# An antibody Fv against a DUF4286 family protein

A loop aspartate, ringed by antibody side chains, is the most distinctive residue of this site on a DUF4286 family protein from Hyphomicrobiales. Neighbouring helices supply most of the remaining surface. All structures and outcomes here come from comparing computed models, not from measurement.

Target sequence, possibly a single domain of the protein: MEKKAYKFVVLTNAVEGRDGEFNDWYSGTHVPDVLAVPGIVKAERFELANVQRSTLPLPYRYLAIYEIETDDLKSVSDEIGKRAGTDAMVLSSAMAQEKLAAIFKPL

Starting Fv: VH: EVQLQQSGAELVKPGASVKLSCKASGYTFTENLTHWVKQRPGRGLEWIGRIETYNGYTKYNEKFKSKATLTVDKPSSTAYMQLSSLTSEDSAVYYCARPWTIELSGFEYWGQGTTLTVSS VL: QAVVTQESALTTSPGETVTLTCRSSTGAVTESNGANWVQEKPDHLFTGLIGGKLERFPGVPARFSGSLIGNKAALTITGAQTEDEAIYFCALNYNYHRVFGGGTKLTVL

Here is the predicted structure of the unmutated complex.
């Protein structure tokens, strides 16, 4: 079976007033825990820039992009779900509950 | 039945190293975590660290980062903890503990403990 | 350096309901702290009771339950039995770091 490269895109906010705690956890703990999932090979984090093309309110301040290389995307997705909130992938109360996450396949 | 069988008691001299083992039986060893815990009389329980058995990914209590090294051997279903540069402060009972599956959290199953005595 | 505090000792009677608590020095205990509970019986016999999502582990008697109450984690034993006499530890998660409480000695008379 041939491995394909996907992008896993996660848009988040910190709980109001807790950005420092959120970013320390996300970069120091969460990203390494996600990279430990078989098939996740790269991670990058971004913050919403001060310059935008839109005048509408933008609902998310933080972006994480992961690269997934796999011949079984469902297995990778399921493993993330199994680990989230466990000892394998502890979550922070500084992360706001509203988030958007999606996986994009290559064209 | 799930069992975590730990290696026997150790009596060692200061400055030596020791490697403690924790063998899992009754379930698949892979796809889980093994925690290590130190117990001294009157000092309660201290978490040392944990290791994922599939990939060897470790996390340590900062206090133990230079003291303990966690490894796994998948073929034998055995987790190991090496303790280096031993002092009398390392004399304790050491436990391994893990949940039934990676989807659970915490310290569901415990080994029987290994007593380490560091003495001249 | 977080400190996790438990009652040092509690006494109850068979059939009574008793609640053990687990307090964090850093603030209210939330679901992110992954509060879990462990029972120690004589001869260093440790058994997990409650996992970090407040779930009772398989095979643990239904009289044991975990919850979050009044900024603390709590272990409730509904209808205590004489074999429940033991030391009970909680552990709280601070990021990936685990901190155990000092343990509560439960006596059942």
């Amino acid at each position: 079976m041939e491995k394909k490269a996907y992008k896993f895109v996660v848009l988040t906010n910190a709980v109001e007033g807790r950005d420092g705690e959120f970013n320390d956890w996300y970069s120091g703990t969460h990203v390494p825990d996600v990279l430990a999932v078989p098939g996740i090979v790269k991670a990058e984090r971004f913050e919403l820039a001060n310059v935008q093309r839109s005048t509408l309110p933008l609902p998310y301040r933080y972006l994480a992009i992961y690269e997934i290389e796999t011949d079984d995307l469902k297995s990778v997705s399921d493993e993330i779900g199994k680990r989230a909130g466990t000892d394998a992938m502890v979550l922070s109360s500084a992360m706001a509950q509203e988030k958007l996450a999606a996986i994009f396949k290559p064209l | 039945e799930v069992q975590l069988q730990q290696s026997g008691a150790e009596l060692v001299k200061p400055g030596a190293s020791v490697k403690l083992s924790c063998k899992a039986s009754g379930y698949t060893f892979t796809e889980n975590l093994t925690h290590w815990v130190k117990q001294r009389p009157g000092r309660g329980l201290e978490w040392i660290g944990r290791i994922e058995t599939y990939n060897g990914y470790t996390k340590y209590n900062e206090k133990f980062k230079s003291k303990a090294t966690l490894t796994v051997d998948k073929p034998s279903s055995t987790a190991y903890m090496q303790l280096s540069s031993l002092t009398s402060e390392d004399s304790a009972v050491y436990y391994c503990a893990r949940p039934w599956t990676i989807e659970l959290s915490g310290f569901e199953y415990w080994g029987q403990g290994t007593t380490l005595t560091v003495s001249s | 350096q977080a400190v996790v505090t438990q009652e040092s000792a509690l006494t109850t009677s068979p059939g009574e309901t008793v609640t053990l608590t687990c307090r964090s020095s850093t603030g209210a205990v939330t679901e992110s702290n992954g509060a879990n509970w462990v029972q120690e019986k004589p001869d260093h016999l440790f058994t997990g009771l409650i996992g970090g999502k407040l779930e009772r582990f398989p095979g643990v008697p239904a009289r044991f339950s975990g919850s979050l109450i009044g900024n603390k984690a709590a272990l409730t034993i509904t209808g205590a039995q004489t074999e429940d006499e033991a030391i009970y530890f909680c552990a709280l998660n601070y990021n990936y770091h685990r901190v155990f409480g000092g343990g509560t000695k439960l006596t059942v008379l």

Numbering is sequential along each chain. The aspartate is target D87, initially met by heavy-chain L33, H35, R50, S105 and G106 and light-chain R98. A second aspartate, target D33, faces heavy-chain R50, Y57 and K59. Each variant is made from and compared with the parent, the best design so far.

## The light-chain loops and target P38

Change: light-chain S32N and G34L. Predicted hold on the target: much tighter. In CDR-L1, position 32 moves from target S92 and S93 to L91, while the new leucine rests against target T86, where glycine made no steady contact. Light-chain K53 leaves target G85. Added nonpolar contact plausibly helps, but neither mutation can be credited alone. This variant becomes the parent.

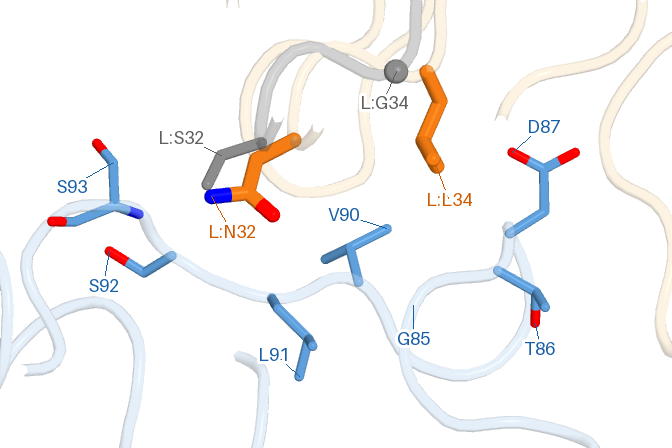
Light-chain S32N and G34L near target T86 and L91–S93, with old side chains gray, new ones orange and target residues blue. Each close-up shows one of several predicted models, with close polar atoms joined by dashes; the discussion ignores those that don't recur across predictions.

The model estimates that heavy-chain Y54K diminishes binding. The CDR-H2 tyrosine lies against target P38, whereas lysine finds no lasting partner. A thin, flexible chain probably covers proline less well than a flat ring does.

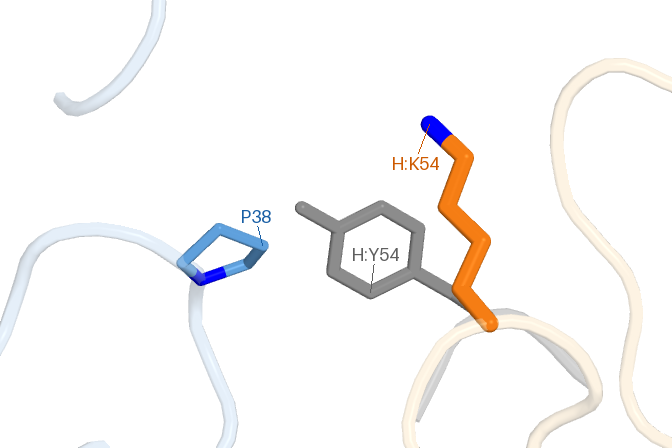
Heavy-chain Y54K beside target P38.

The binder carrying light-chain N93R is predicted to underperform the parent. The CDR-L3 asparagine only grazes target D87 and V90. Arginine packs against V90 and hydrogen-bonds to the target T86 backbone, but heavy-chain H35 loses its bond to D87 and light-chain N95 its packing on target T29. The longer side chain may crowd its neighbours.

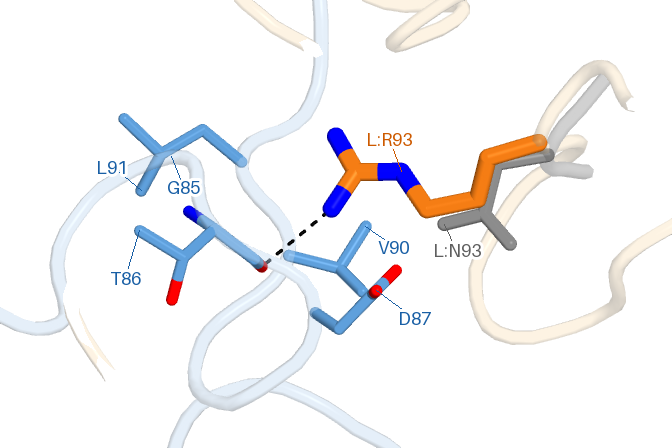
Light-chain N93R near target T86, D87 and V90.

Next is heavy-chain Y54R. Predicted verdict: a gain. Arginine keeps the contact with target P38, and light-chain N93 gains a hydrogen bond to target D87. Since lysine fares worse here, charge alone is an unlikely explanation. The flat guanidinium group may cover proline as tyrosine does, though that does not explain why it does better. The parent now includes R54.

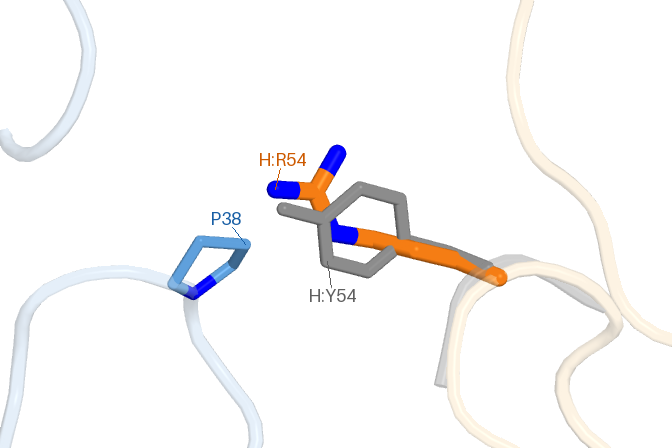
Heavy-chain Y54R beside target P38.

## The loops facing the target helices

Change: heavy-chain I102K. Modelled hold on the target: looser. The CDR-H3 isoleucine packs against target R83 and A88, while lysine settles on nothing. Heavy-chain T101 and L104 pick up contacts with target K82, and L104 with the D87 backbone. However, heavy-chain E103 leaves K82, H35 loses its bond to D87, and R50 its salt bridge to target D33. A nonpolar side chain seems better suited than another positive charge beside R83.

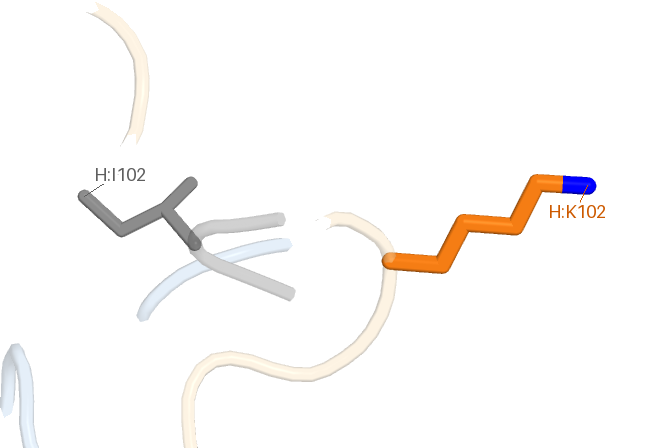
Heavy-chain I102K, with the old binder laid onto the new pose and no target residue near enough to draw.

The model estimates that heavy-chain I102E with S105Y sharply diminishes binding. No reliable pose emerges, so the new contacts are unknown. The pair replaces the isoleucine on target R83 and A88 with an acid, and the small serine bonded to the target D87 backbone with a bulky ring. Either could be responsible.

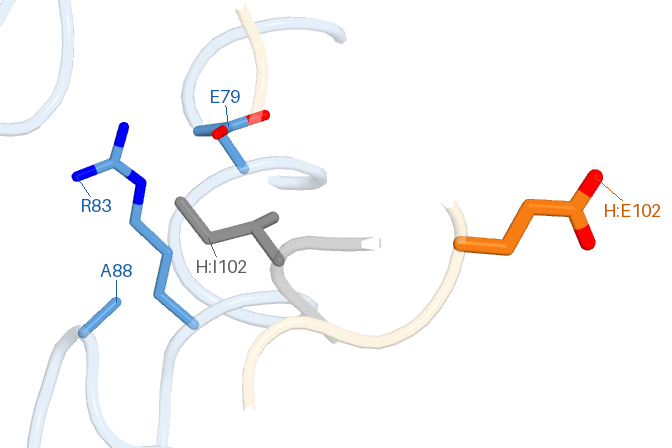
Heavy-chain I102E near target E79, R83 and A88, with the variant laid onto the parent's pose.

With heavy-chain N55L and light-chain Y96S, the binder is expected to fall far short of the parent. Leucine cannot keep the asparagine's hydrogen bond to the target A36 backbone, and serine, like the tyrosine, only brushes the target. Heavy-chain E52, H35 and Y57 lose polar links to target R83, D87 and the D33 backbone, respectively. New contacts at target V37 and D87 apparently do not compensate.

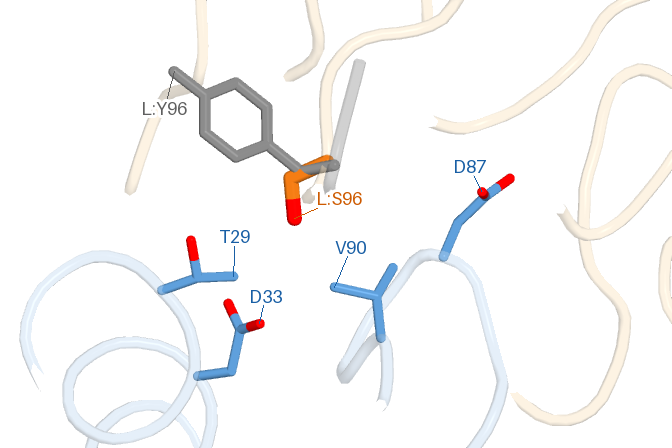
Light-chain Y96S near target T29, D33, D87 and V90.

Next are heavy-chain L33M and Y57G. Predicted verdict: a large loss. The complex cannot be placed with confidence. In the parent, the leucine sits on target D87 and A88, and the tyrosine covers target P32, D33 and A36 while hydrogen-bonding to D33. Removing that ring is a likely cause, but the methionine may contribute.

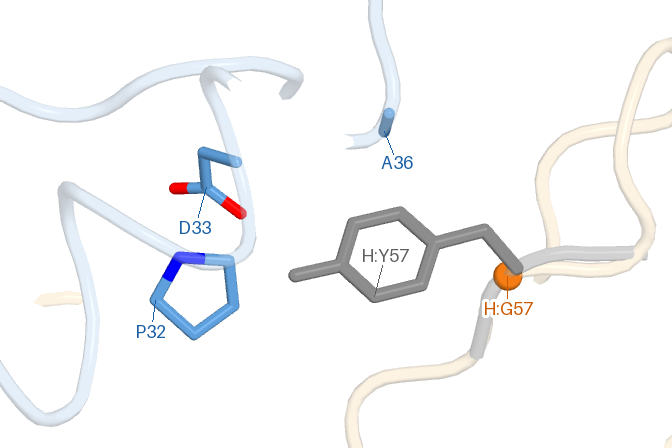
Heavy-chain Y57G beside target P32, D33 and A36.

Change: heavy-chain E103R and light-chain N95S. Predicted hold: much looser, with no dependable pose. The glutamate lies against target K82, where arginine might be repelled. The asparagine packs on and hydrogen-bonds to target T29, which the shorter serine might not reach. The two effects cannot be separated.

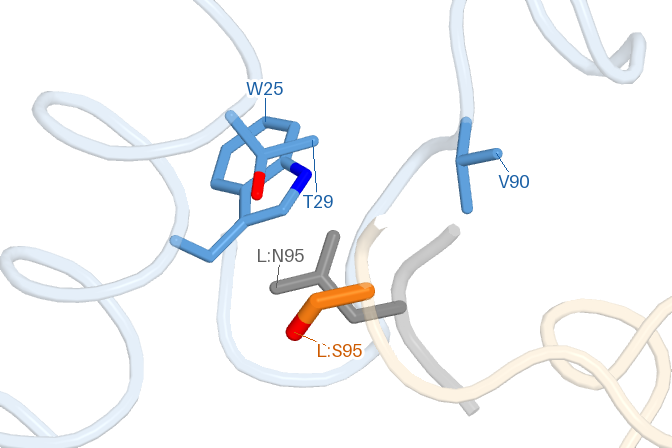
Light-chain N95S near target W25, T29 and V90.

The model estimates that heavy-chain Y57D greatly diminishes binding. The ring's packing on target P32, D33 and A36 and its hydrogen bonds give way to a negative charge close to D33. Lost coverage and repulsion probably both count, outweighing a new salt bridge from heavy-chain R54 to target E79 and light-chain Y96 packing on target T29.

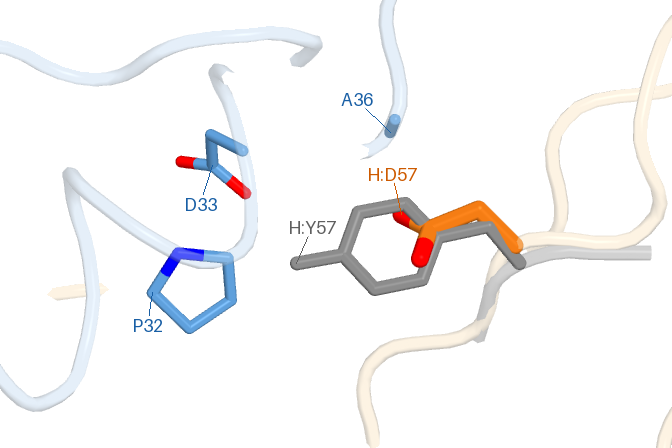
Heavy-chain Y57D beside target P32, D33 and A36.

## CDR-H3 and CDR-L1 away from the contact surface

The binder carrying heavy-chain P99A is predicted to underperform the parent. Neither residue touches the target steadily, yet light-chain N93 loses its hydrogen bond to target D87. Proline restricts the backbone, so it may help set the shape of CDR-H3 and the surrounding pocket.

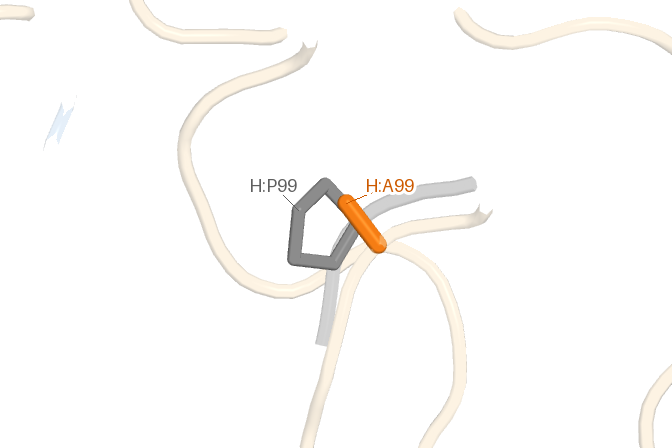
Heavy-chain P99A, with no target residue near enough to draw.

Next is heavy-chain T101I. Predicted verdict: a large loss. Neither threonine nor isoleucine makes a lasting target contact, and heavy-chain E103 even gains a salt bridge to target K82. The contacts do not explain this result.

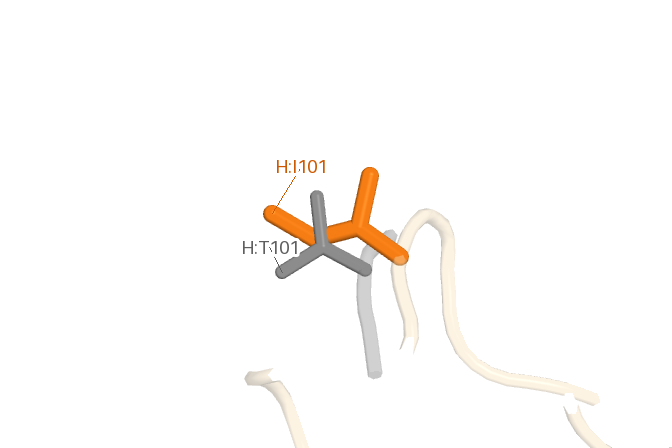
Heavy-chain T101I, with no target residue within drawing range.

Change: light-chain E31T. Predicted hold: neither appreciably tighter nor looser. This CDR-L1 position has no steady target partner before or after, which may be why it tolerates losing its charge. Heavy-chain I102 adds packing on target K82 without evident benefit. The parent keeps its glutamate.

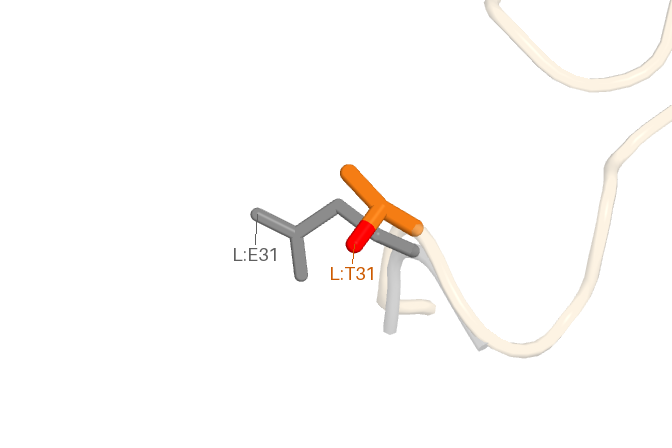
Light-chain E31T, with no target residue close enough to show.

## Around the two aspartates and target L91–S93

The model estimates that heavy-chain L33Y with light-chain Y96D strongly diminishes binding. The leucine's packing on target D87 and A88 shrinks to a slight touch of A88, and the aspartate only skims target T29. The pose shifts: heavy-chain H35 stops packing on D87, and R50 and Y57 lose links to target D33. An oversized ring or an extra acid near this acidic surface could each be the cause.

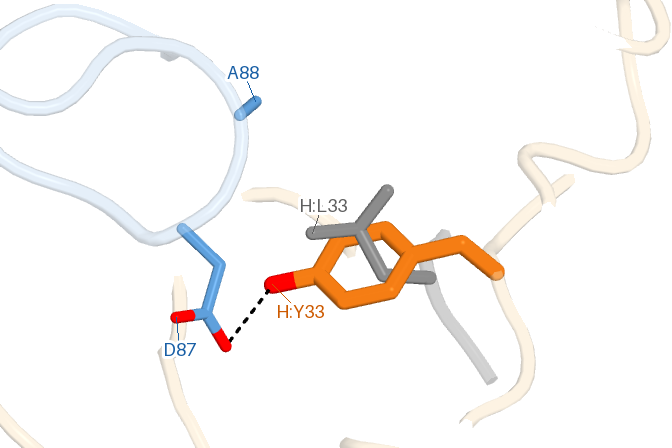
Heavy-chain L33Y beside target D87 and A88.

With heavy-chain R54K and light-chain N32D, the binder is predicted to trail the parent by a wide margin. Lysine again fails to hold target P38. The aspartate packs on target S93 and bonds to its backbone, where asparagine now only grazes L91–S93. Meanwhile heavy-chain R50 and Y57 lose links to target D33, and light-chain N93 its bond to target D87. The earlier lysine result makes R54K a suspect, but N32D is not tested alone.

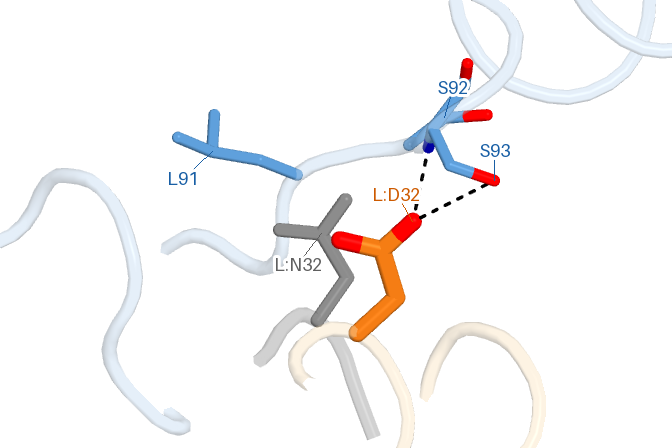
Light-chain N32D beside target L91, S92 and S93.

Next are heavy-chain K59R and S105Q. Predicted verdict: a loss. Arginine keeps the salt bridge to target D33 and adds a hydrogen bond to the target T29 backbone, while light-chain Y96 gains packing on T29. Glutamine rests against target T86 and D87 but gives up the serine's bond to the D87 backbone. That bond may matter more than the additions, though the mutations are not separated.

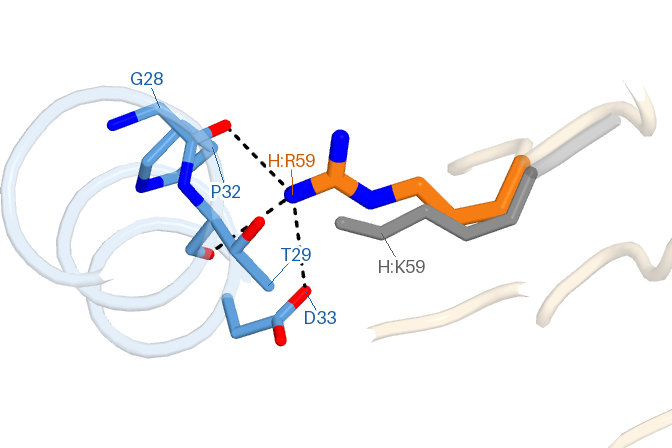
Heavy-chain K59R near target T29, P32 and D33.

Change: light-chain N32L. Modelled hold: about the same. Leucine packs along target L91, S92 and S93, which asparagine only brushes, and heavy-chain S105 gains packing on target D87. However, heavy-chain H35 loses both its packing and its hydrogen bond there. Gains and losses may cancel, and the parent keeps N32.

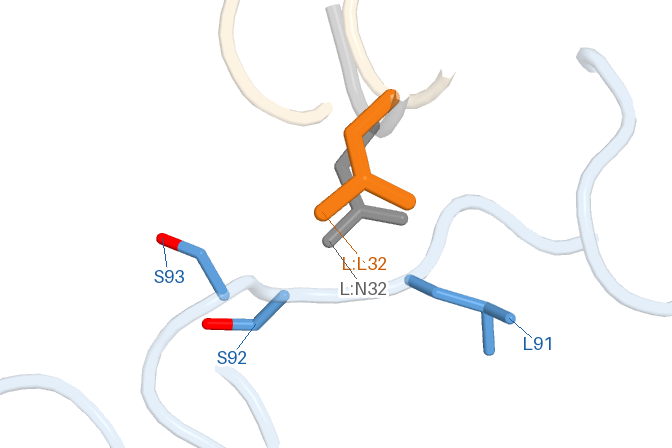
Light-chain N32L beside target L91, S92 and S93.

The model estimates that heavy-chain E52W with light-chain Y96Q severely diminishes binding, and it finds no trustworthy pose. Tryptophan adds bulk and cannot replace the glutamate's salt bridge to target R83, a plausible cause. The tyrosine only lightly touches target T29 and V90, but every variant that replaces it fares poorly, always alongside another mutation.

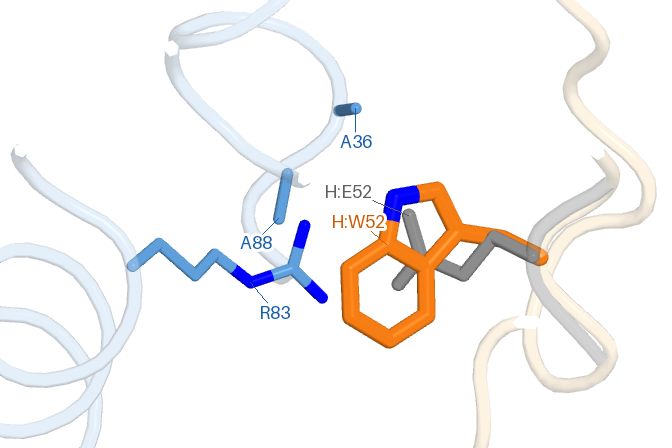
Heavy-chain E52W near target A36, R83 and A88, with the variant laid onto the parent's pose.

## The whole interface

The best design carries light-chain S32N and G34L and heavy-chain Y54R. It is predicted to bind far better than the starting Fv, with moderate confidence in the modelled interface.

Final Fv: VH: EVQLQQSGAELVKPGASVKLSCKASGYTFTENLTHWVKQRPGRGLEWIGRIETRNGYTKYNEKFKSKATLTVDKPSSTAYMQLSSLTSEDSAVYYCARPWTIELSGFEYWGQGTTLTVSS VL: QAVVTQESALTTSPGETVTLTCRSSTGAVTENNLANWVQEKPDHLFTGLIGGKLERFPGVPARFSGSLIGNKAALTITGAQTEDEAIYFCALNYNYHRVFGGGTKLTVL

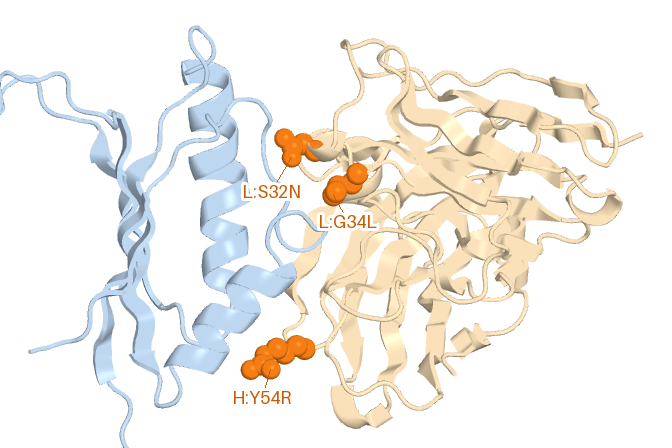
The final complex, with the target pale blue, the binder pale orange and side chains that differ from the start as orange spheres.

The predictions favor a close-fitting polar pocket for target D87: hydrogen bonds from heavy-chain H35, S105 and G106 and light-chain N93, and a salt bridge from light-chain R98. Mid-sized nonpolar residues line this loop, with heavy-chain L33 and I102 at target A88 and light-chain L34 at target T86.

At target D33, they favor the positive charges of heavy-chain R50 and K59 beside the ring of Y57. Target P38 appears to want a flat group at heavy-chain 54, preferably arginine. Heavy-chain E52 pairs with target R83, while the amides of heavy-chain N55 and light-chain N95 bond to target A36 and T29, although these three residues are only changed in paired mutations.

The models argue against an acid at heavy-chain 57, lysine at heavy-chain 54 or 102, and arginine at light-chain 93. They also favor keeping heavy-chain P99 and T101, despite their lack of steady target contact. Light-chain 31 and 32 allow some latitude, but new contacts that come at the expense of those around target D87 and D33 bring no predicted gain.